# Designing an antibody against acyl carrier protein

Acyl carrier protein is a small helical protein that holds growing acyl chains during biosynthesis. The binder is an antibody Fv, numbered sequentially along each chain.

Target: MSAMYEKLVDILGNHFAVDRGTITPEATFEDLKMDSLFLVEFLLVIQSEFDVKLEDDAATLTDTIGHVAHLLEDRTKATAQ

Starting design: VH: QVQLVQSGAEVQKPGASVKVSCKASGYTFTDRLINWVRQATGQGLEWMGWMLPEEGKTGYAQKFQGRVTLTRNTSISTAYMELTSLRSEDTAVYYCATGGELYTPGFIVLDYWGQGTLVTVSS VL: DIQLTQSPSSLSASVGDSVTITCRASQGIYKLLAWYQQRPGKVPEVLIYAASTLQSGVPSRFSGSGSGTDFTLTISSLQPEDVATYYCQKYSLVPSTFGQGTRLEIK

Predicted complex (target, then binder):
């Protein structure tokens, strides 16, 4: 499990009260019972926490937690360059 | 410019209910959350809940769960807060407030406030 | 629910002073913290959001810092108009909450 993925699990569990036992890299936001409004808050939280800019449609409810972790890894790597 | 105008002061008896209105103008009503916050005289701010006008979805503070209901009528750009089973401790100024548009960093932050509605609960 | 504790509850300072108000969360809240100013008889106004981002139109003598559980609002070079109660807020859809407030007076 990547360090970024584990940070996302912490945010989902701590801030959004998602049951940590349901979180896997293959779980979608929809699988975690998040709706579009909560997903918007989640994306804003991670942009602020990791100092990255994401497009408004960077993730949807059918995207996985692992996908977003990978997206953030790419964006933090690109910013460091 | 964003403006929130609230209904006038209310006096109620313990056990009654009150419904405060908040009319929005200067923006598309369904594009921002409406939050409700109260403040007893000489006391701090207390967040009550949010309501999403497009769908009528709500989130409530645990303290008010079961007694507060947040609603809206989108055709007249108006939000409502109803508080039931009133007690003297519910005497406060009740504010509606909103932030930036959905999908912006400030959409939850309370940037614009109504003028407040004094609700007095006395026997 | 997360609790926010502000310190001090009240303070008195002179024009030109620098003051610091703290806000401590019972659990980590990342940078999801805003600071509000409520002048006597007025509605609250946001000063800072995302812990350190100054709201448009707010004087630069206001600054914020922190993340996680410990946050500060600093007012440098106090002005007479800074007499107010200051509140921190953890802002979220799940759920939001305010600190108890810090009353600032100018002596």
């Amino acid at each position: 499990m990547s360090a970024m993925y584990e940070k996302l699990v912490d945010i989902l569990g701590n801030h959004f009260a998602v049951d940590r036992g349901t979180i896997t890299p293959e779980a979608t936001f929809e699988d975690l019972k998040m709706d579009s409004l909560f997903l918007v808050e989640f994306l804003l939280v991670i942009q602020s926490e990791f100092d990255v800019k994401l497009e408004d449609d960077a993730a949807t409810l059918t995207d996985t937690i692992g996908h977003v972790a990978h997206l953030l890894e790419d964006r933090t790597k690109a910013t460091a360059q | 410019q964003v403006q929130l105008v609230q209904s006038g002061a209310e006096v109620q008896k313990p056990g009654a209910s009150v419904k405060v209105s908040c009319k929005a103008s200067g923006y598309t009503f369904t594009d921002r959350l409406i939050n409700w916050v109260r403040q007893a005289t000489g006391q701090g701010l207390e967040w009550m809940g949010w309501m999403l006008p497009e769908e009528g979805k709500t989130g409530y503070a645990q303290k008010f769960q079961g007694r507060v209901t947040l609603t809206r009528n989108t055709s007249i750009s108006t939000a409502y807060m109803e508080l039931t089973s009133l007690r003297s401790e519910d005497t406060a100024v009740y504010y509606c407030a909103t932030g930036g548009e959905l999908y912006t960093p400030g959409f939850i932050v309370l940037d614009y406030w109504g003028q407040g509605t004094l609700v007095t609960v006395s026997s | 629910d997360i609790q926010l504790t502000q310190s001090p509850s009240s303070l008195s300072a002179s024009v030109g002073d620098s003051v610091t108000i703290t806000c401590r969360a019972s659990q980590g809240i990342y940078k999801l913290l805003a600071w509000y100013q409520q002048r006597p008889g007025k509605v609250p106004e946001v000063l800072i959001y995302a812990a350190s981002t100054l709201q448009s139109g707010v004087p630069s003598r206001f600054s914020g810092s922190g993340s996680g559980t410990d946050f500060t609002l600093t007012i440098s070079s106090l002005q007479p108009e800074d007499v107010a109660t200051y509140y921190c807020q953890k802002y979220s859809l799940v759920p939001s909450t305010f600190g108890q407030g810090t009353r600032l007076e100018i002596k």

The site is mostly helical. It combines the target's hydrophobic Ile11, Phe16, Leu37, Phe38, Val40, Leu44 and Val45 with polar Asn14, His15 and Ser48 and acidic Asp10, Asp35, Glu41, Glu49 and Asp56.

Nothing here has been measured: every structure and outcome is a computed prediction. Each variant is compared with the baseline, the best design up to that point.

## 1. Light Leu93 to Phe

Problem: Light Leu93 lies against the target's Leu37, Phe38 and Glu41, and its backbone hydrogen-bonds to Glu41. What does an aromatic ring do here?

Solution: Predicted affinity falls sharply, and leucine stays. Phe93 keeps the hydrogen bond but loses Phe38. Heavy Trp50, Phe107 and Ile108 also lose contact with target Phe38, Leu37 and Glu41, respectively, suggesting that the ring crowds its neighbours.

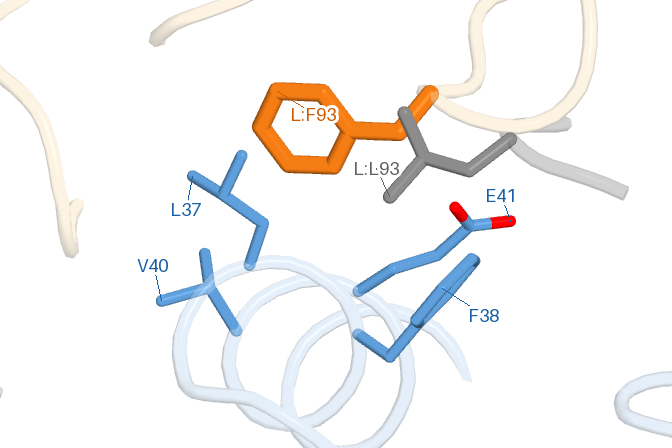
Light Leu93 (gray) to Phe (orange), with target Leu37, Phe38, Val40 and Glu41 in blue. Here and below, any dashes link polar atoms that lie close in one sampled model; the text counts only contacts that most of the models share.

## 2. Heavy Leu102 to Ile, light Leu32 to Val, light Val94 to Leu

Problem: Heavy Leu102 grazes target Leu37, light Leu32 meets His15 and Val45, and light Val94 meets Phe38. What follows from reshaping all three?

Solution: Predicted affinity rises, and this variant becomes the baseline. Ile102 settles against Leu37 and Val40, Val32 keeps the same partners, and Leu94 adds Phe16. Light Tyr30 gains target Asn14, while heavy Pro105 loses Leu44. Closer hydrophobic fit is a plausible cause, but no single replacement can be credited.

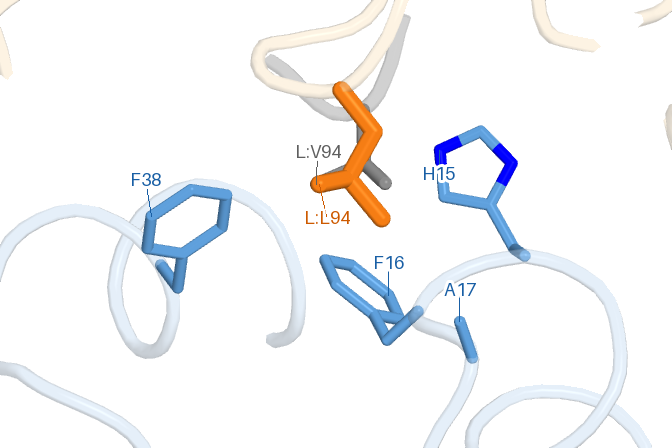
Light Val94 to Leu, beside target His15, Phe16, Ala17 and Phe38.

## 3. Light Leu93 to Phe on the new baseline

Problem: Light Leu93 still contacts target Leu37, Phe38 and Glu41. How does phenylalanine fare with leucine now next door at 94?

Solution: It is again expected to hurt badly and is dropped. This time the complex cannot be modelled with confidence, so crowding remains only an inference.

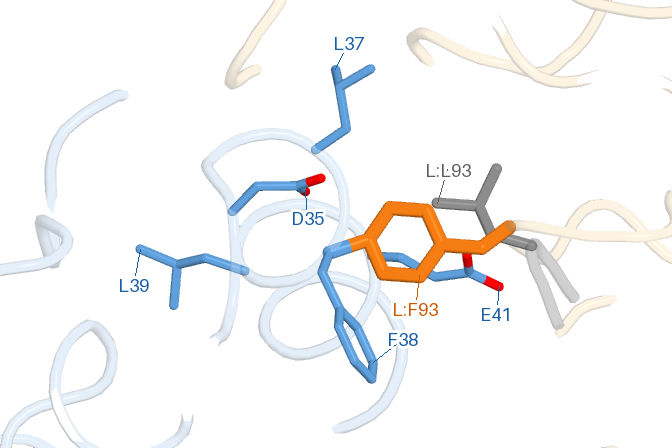
Light Leu93 to Phe, near target Leu37, Phe38 and Glu41.

## 4. Heavy Ile108 to Asn

Problem: Heavy Ile108 rests against target Glu41. How does a polar amide compare beside this acid?

Solution: Predicted affinity falls, so isoleucine remains. Asn108 only brushes Glu41. Glutamate has a nonpolar stem as well as a charged tip, and isoleucine probably covers that stem better.

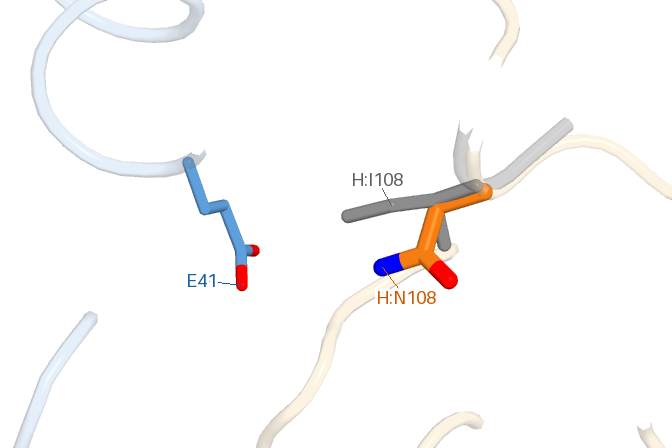
Heavy Ile108 to Asn, beside target Glu41.

## 5. Light Leu94 to Ile

Problem: Light Leu94 sits against target Phe16 and Phe38. Does the position of its branch matter?

Solution: Predicted affinity is about the same, and the baseline keeps leucine. Ile94 reaches both rings too, so either aliphatic shape seems to serve.

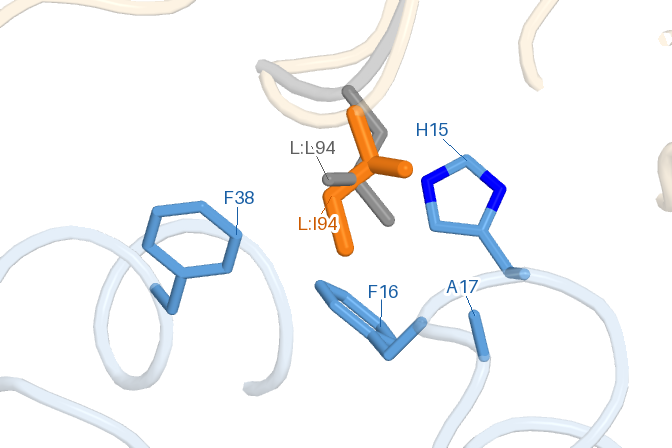
Light Leu94 to Ile, near target Phe16 and Phe38.

## 6. Light Leu94 to Tyr

Problem: What if the same leucine, lying against target Phe16 and Phe38, becomes aromatic itself?

Solution: This replacement is expected to hurt greatly and is discarded. Tyr94 retains both partners and adds Ala17, so the contacts do not explain the loss. Its bulk or its hydroxyl may fit poorly where leucine and isoleucine are comfortable.

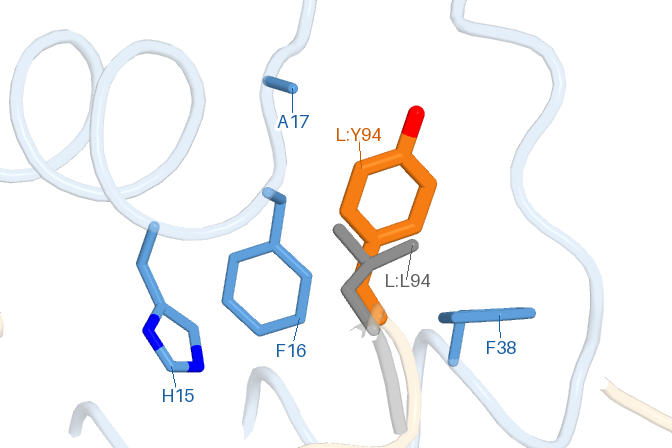
Light Leu94 to Tyr, near target Phe16, Ala17 and Phe38.

## 7. Heavy Phe107 to Ile

Problem: Heavy Phe107 spans target Leu37, Val40, Glu41 and Leu44. What happens with a smaller hydrophobic side chain?

Solution: Predicted affinity drops steeply, and phenylalanine is retained. Ile107 reaches only Val40. Light Lys31 gains target Ser48, but light Ser92 loses its hydrogen bond to His15. The broad ring apparently covers a stretch of helix that isoleucine cannot.

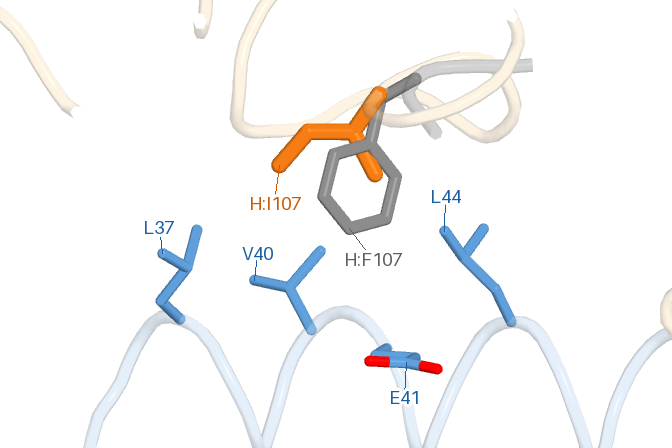
Heavy Phe107 to Ile, with target Leu37, Val40, Glu41 and Leu44.

## 8. Heavy Tyr103 to Lys

Problem: In the baseline, heavy Tyr103 touches target Val40 and Asp56. What does a flexible, positive side chain do there?

Solution: Lysine is expected to help and joins the baseline. Its partners are the same, so contacts alone give no explanation. Its carbon chain may cover Val40 while its charge complements the acidic surface, although no salt bridge is seen.

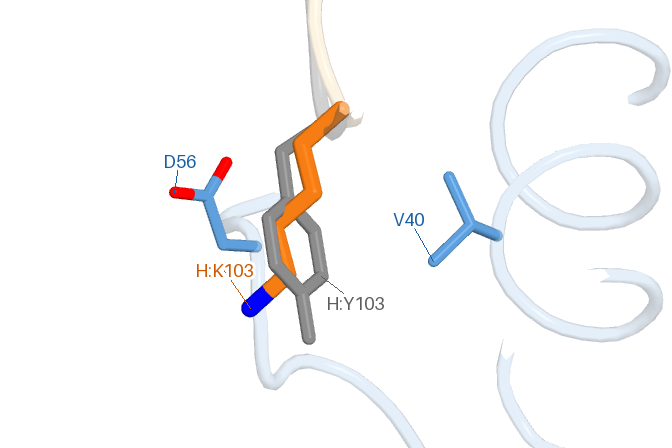
Heavy Tyr103 to Lys, beside target Val40 and Asp56.

## 9. Heavy Leu52 to Asp

Problem: Heavy Leu52 makes only glancing contact with target Leu37. How does an acid fare in its place?

Solution: Predicted affinity falls a long way, and leucine stays. No reliable arrangement of the complex emerges. A negative charge may be unwelcome beside a hydrophobic residue on an already acidic target.

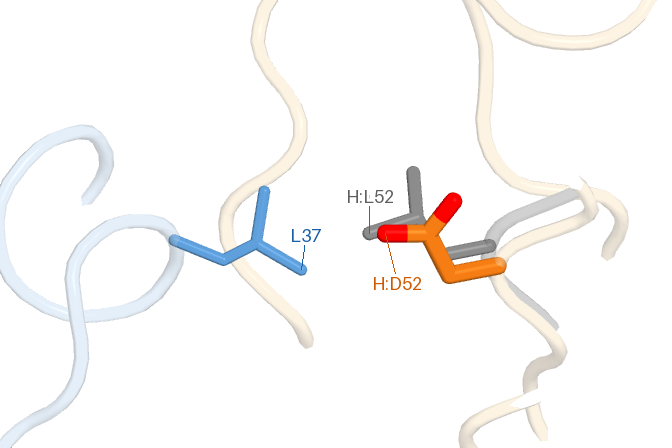
Heavy Leu52 to Asp, laid onto the earlier design's pose, beside target Leu37.

## 10. Light Tyr30 to Leu, Ala50 to Phe and Lys90 to Ile

Problem: Light Tyr30 lies against target Ile11, Asn14 and Glu49, hydrogen-bonding to Asn14 and the backbone of Asp10 and Ile11. Light Ala50 skims Ser48, and light Lys90 skims His15. What comes of making all three more hydrophobic?

Solution: The combination is expected to hurt severely, and none of it is kept. Leu30 meets Ile11, His15 and Glu49 without the hydrogen bonds, Phe50 meets Ser48, and Ile90 has no lasting contact. The antibody repositions, and light Val32 loses Val45 while Ser92 loses its bond to His15. Removing tyrosine's hydrogen bonds may contribute, but the effects cannot be separated.

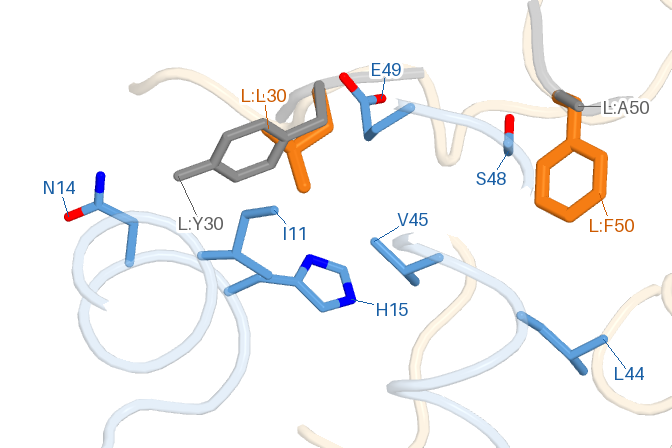
Light Tyr30 to Leu and Ala50 to Phe, with target Ile11, Asn14, His15, Ser48 and Glu49.

## 11. Heavy Glu54 to Ala

Problem: Heavy Glu54 has no consistent contact with the target. Does removing its charge matter?

Solution: Predicted affinity is essentially unchanged, and glutamate remains. Ala54 also stays clear of the target, so this position is probably too distant to count.

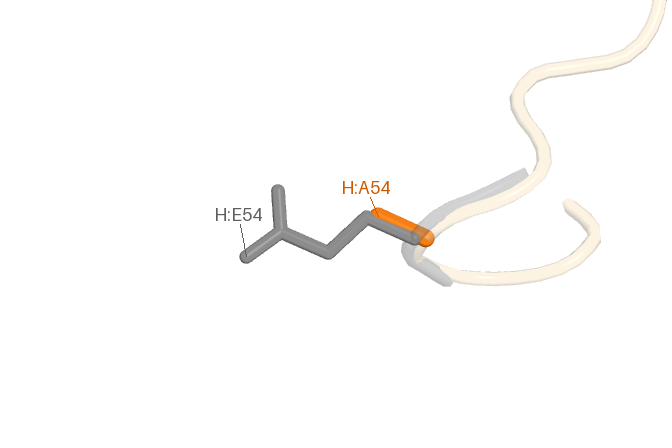
Heavy Glu54 to Ala, with no target residue close enough to draw.

## 12. Heavy Leu52 to Asn

Problem: Heavy Leu52 lightly touches target Leu37. What about a replacement that is polar but uncharged?

Solution: Asparagine is expected to hurt, though less than aspartate, and is not adopted. Asn52 still grazes Leu37, and heavy Ile102 firms up its contact there, so the contacts do not account for the decline. Together, the two variants suggest that polarity is costly at 52 and negative charge more so.

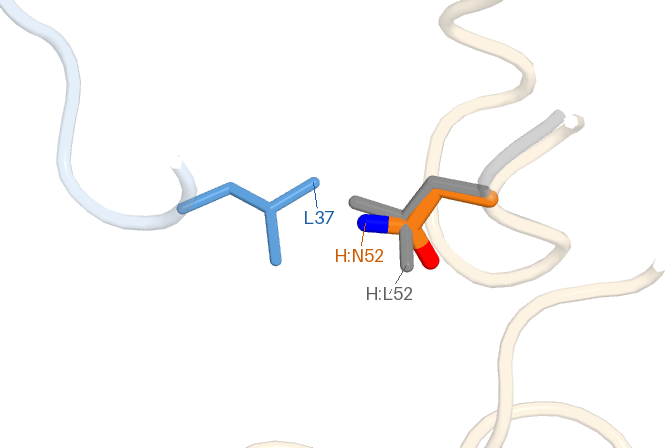
Heavy Leu52 to Asn, beside target Leu37.

## 13. Light Leu93 to Asn

Problem: Light Leu93 nestles among target Leu37, Phe38 and Glu41. How does a polar side chain of similar size compare?

Solution: Predicted affinity falls heavily, leaving the baseline as it is. The model finds no trustworthy placement for the antibody. Given the phenylalanine variants, this spot seems to need both leucine's shape and its hydrophobicity.

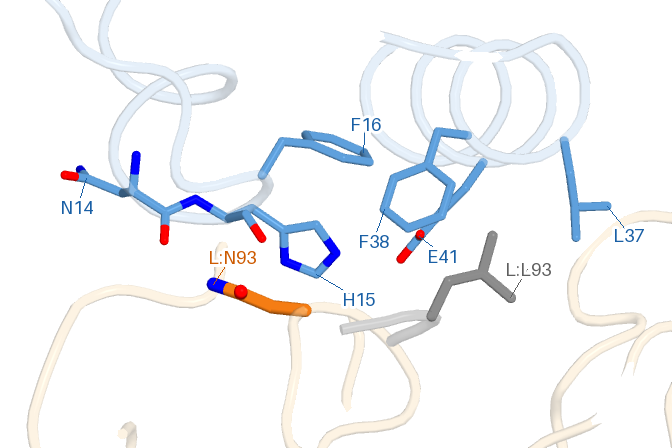
Light Leu93 to Asn, laid onto the earlier design's pose, near target Leu37, Phe38 and Glu41.

## 14. Light Ser92 to Tyr

Problem: Light Ser92 hydrogen-bonds to target His15 and Glu41. What happens when its hydroxyl is carried on a large ring?

Solution: A large fall in predicted affinity rules this variant out. The antibody sits differently, with Tyr92 only brushing Phe38 and Glu41. Heavy Phe107 loses Glu41, and light Tyr30 loses its hydrogen bonds to Asp10 and Asn14. There is probably too little room for the ring.

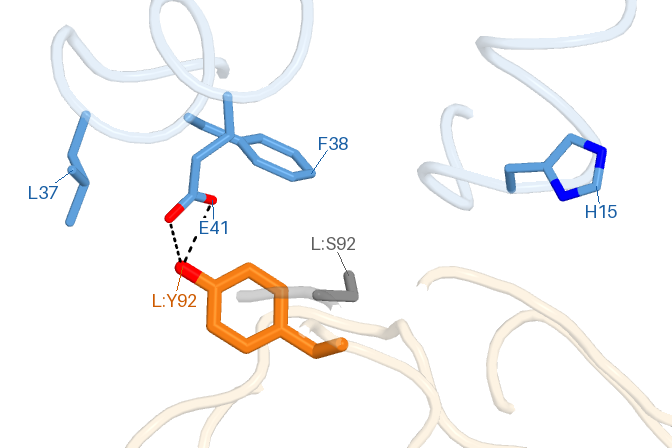
Light Ser92 to Tyr, with target His15, Leu37, Phe38 and Glu41.

## 15. Light Pro95 to Gly

Problem: Light Pro95 follows the contact residues 92 to 94 but makes no sustained contact itself. What does a flexible backbone do here?

Solution: Predicted affinity rises, and glycine is carried forward. Gly95 also stays off the target. Light Ser92 now rests against His15, giving up its hydrogen bonds to His15 and Glu41. The freer loop may settle better, and those bonds appear dispensable.

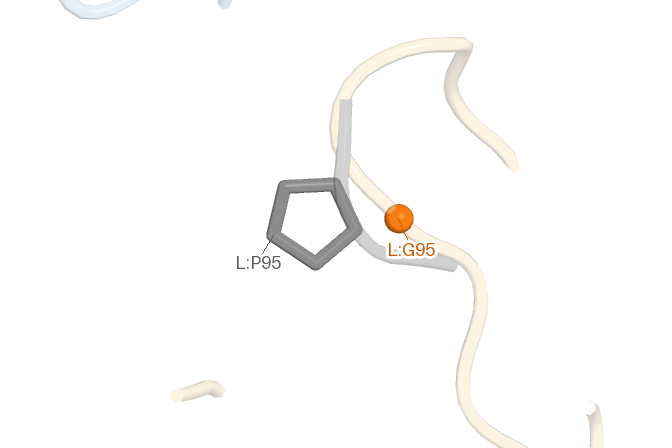
Light Pro95 to Gly, with no target residue near enough to show.

## What this target wants from a binder

The best design is this last variant, with heavy Ile102 and Lys103 and light Val32, Leu94 and Gly95. Its predicted affinity is far above the start's, and its interface is modelled with confidence.

Final design: VH: QVQLVQSGAEVQKPGASVKVSCKASGYTFTDRLINWVRQATGQGLEWMGWMLPEEGKTGYAQKFQGRVTLTRNTSISTAYMELTSLRSEDTAVYYCATGGEIKTPGFIVLDYWGQGTLVTVSS VL: DIQLTQSPSSLSASVGDSVTITCRASQGIYKVLAWYQQRPGKVPEVLIYAASTLQSGVPSRFSGSGSGTDFTLTISSLQPEDVATYYCQKYSLLGSTFGQGTRLEIK

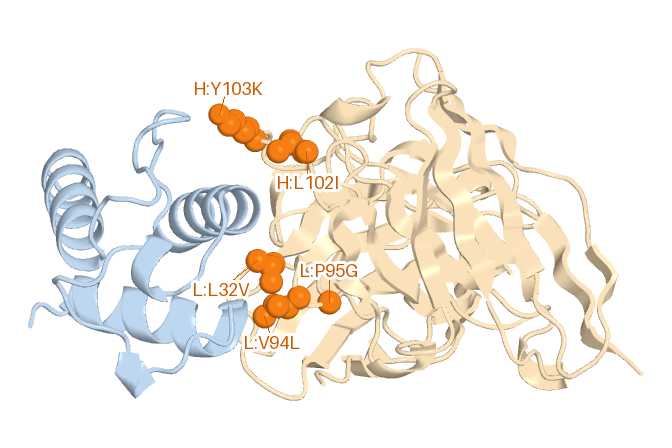
The final complex, with the target pale blue, the binder pale orange and side chains that differ from the start as orange spheres.

The predictions favor closely fitted hydrophobic cover for the target's helix from Leu37 to Leu44. That means a broad ring at heavy 107, leucine at light 93, and leucine or isoleucine at light 94 against Phe16 and Phe38. Heavy 108 and 52 do better with aliphatic side chains than with polar ones.

Around this core, the predictions favor lysine at heavy 103, a small residue at light 92 and flexibility at light 95. Light Tyr30 hydrogen-bonds to target Asp10 and Asn14, light Val32 covers His15 and Val45, heavy Trp50 and Ile102 meet Leu37, and heavy Lys57 forms a salt bridge with Asp35, though none of these is tested alone.

The changes the predictions disfavor are aromatic bulk at light 92 to 94, a polar side chain at light 93 or heavy 108, polarity and especially acid at heavy 52, and shrinking heavy Phe107.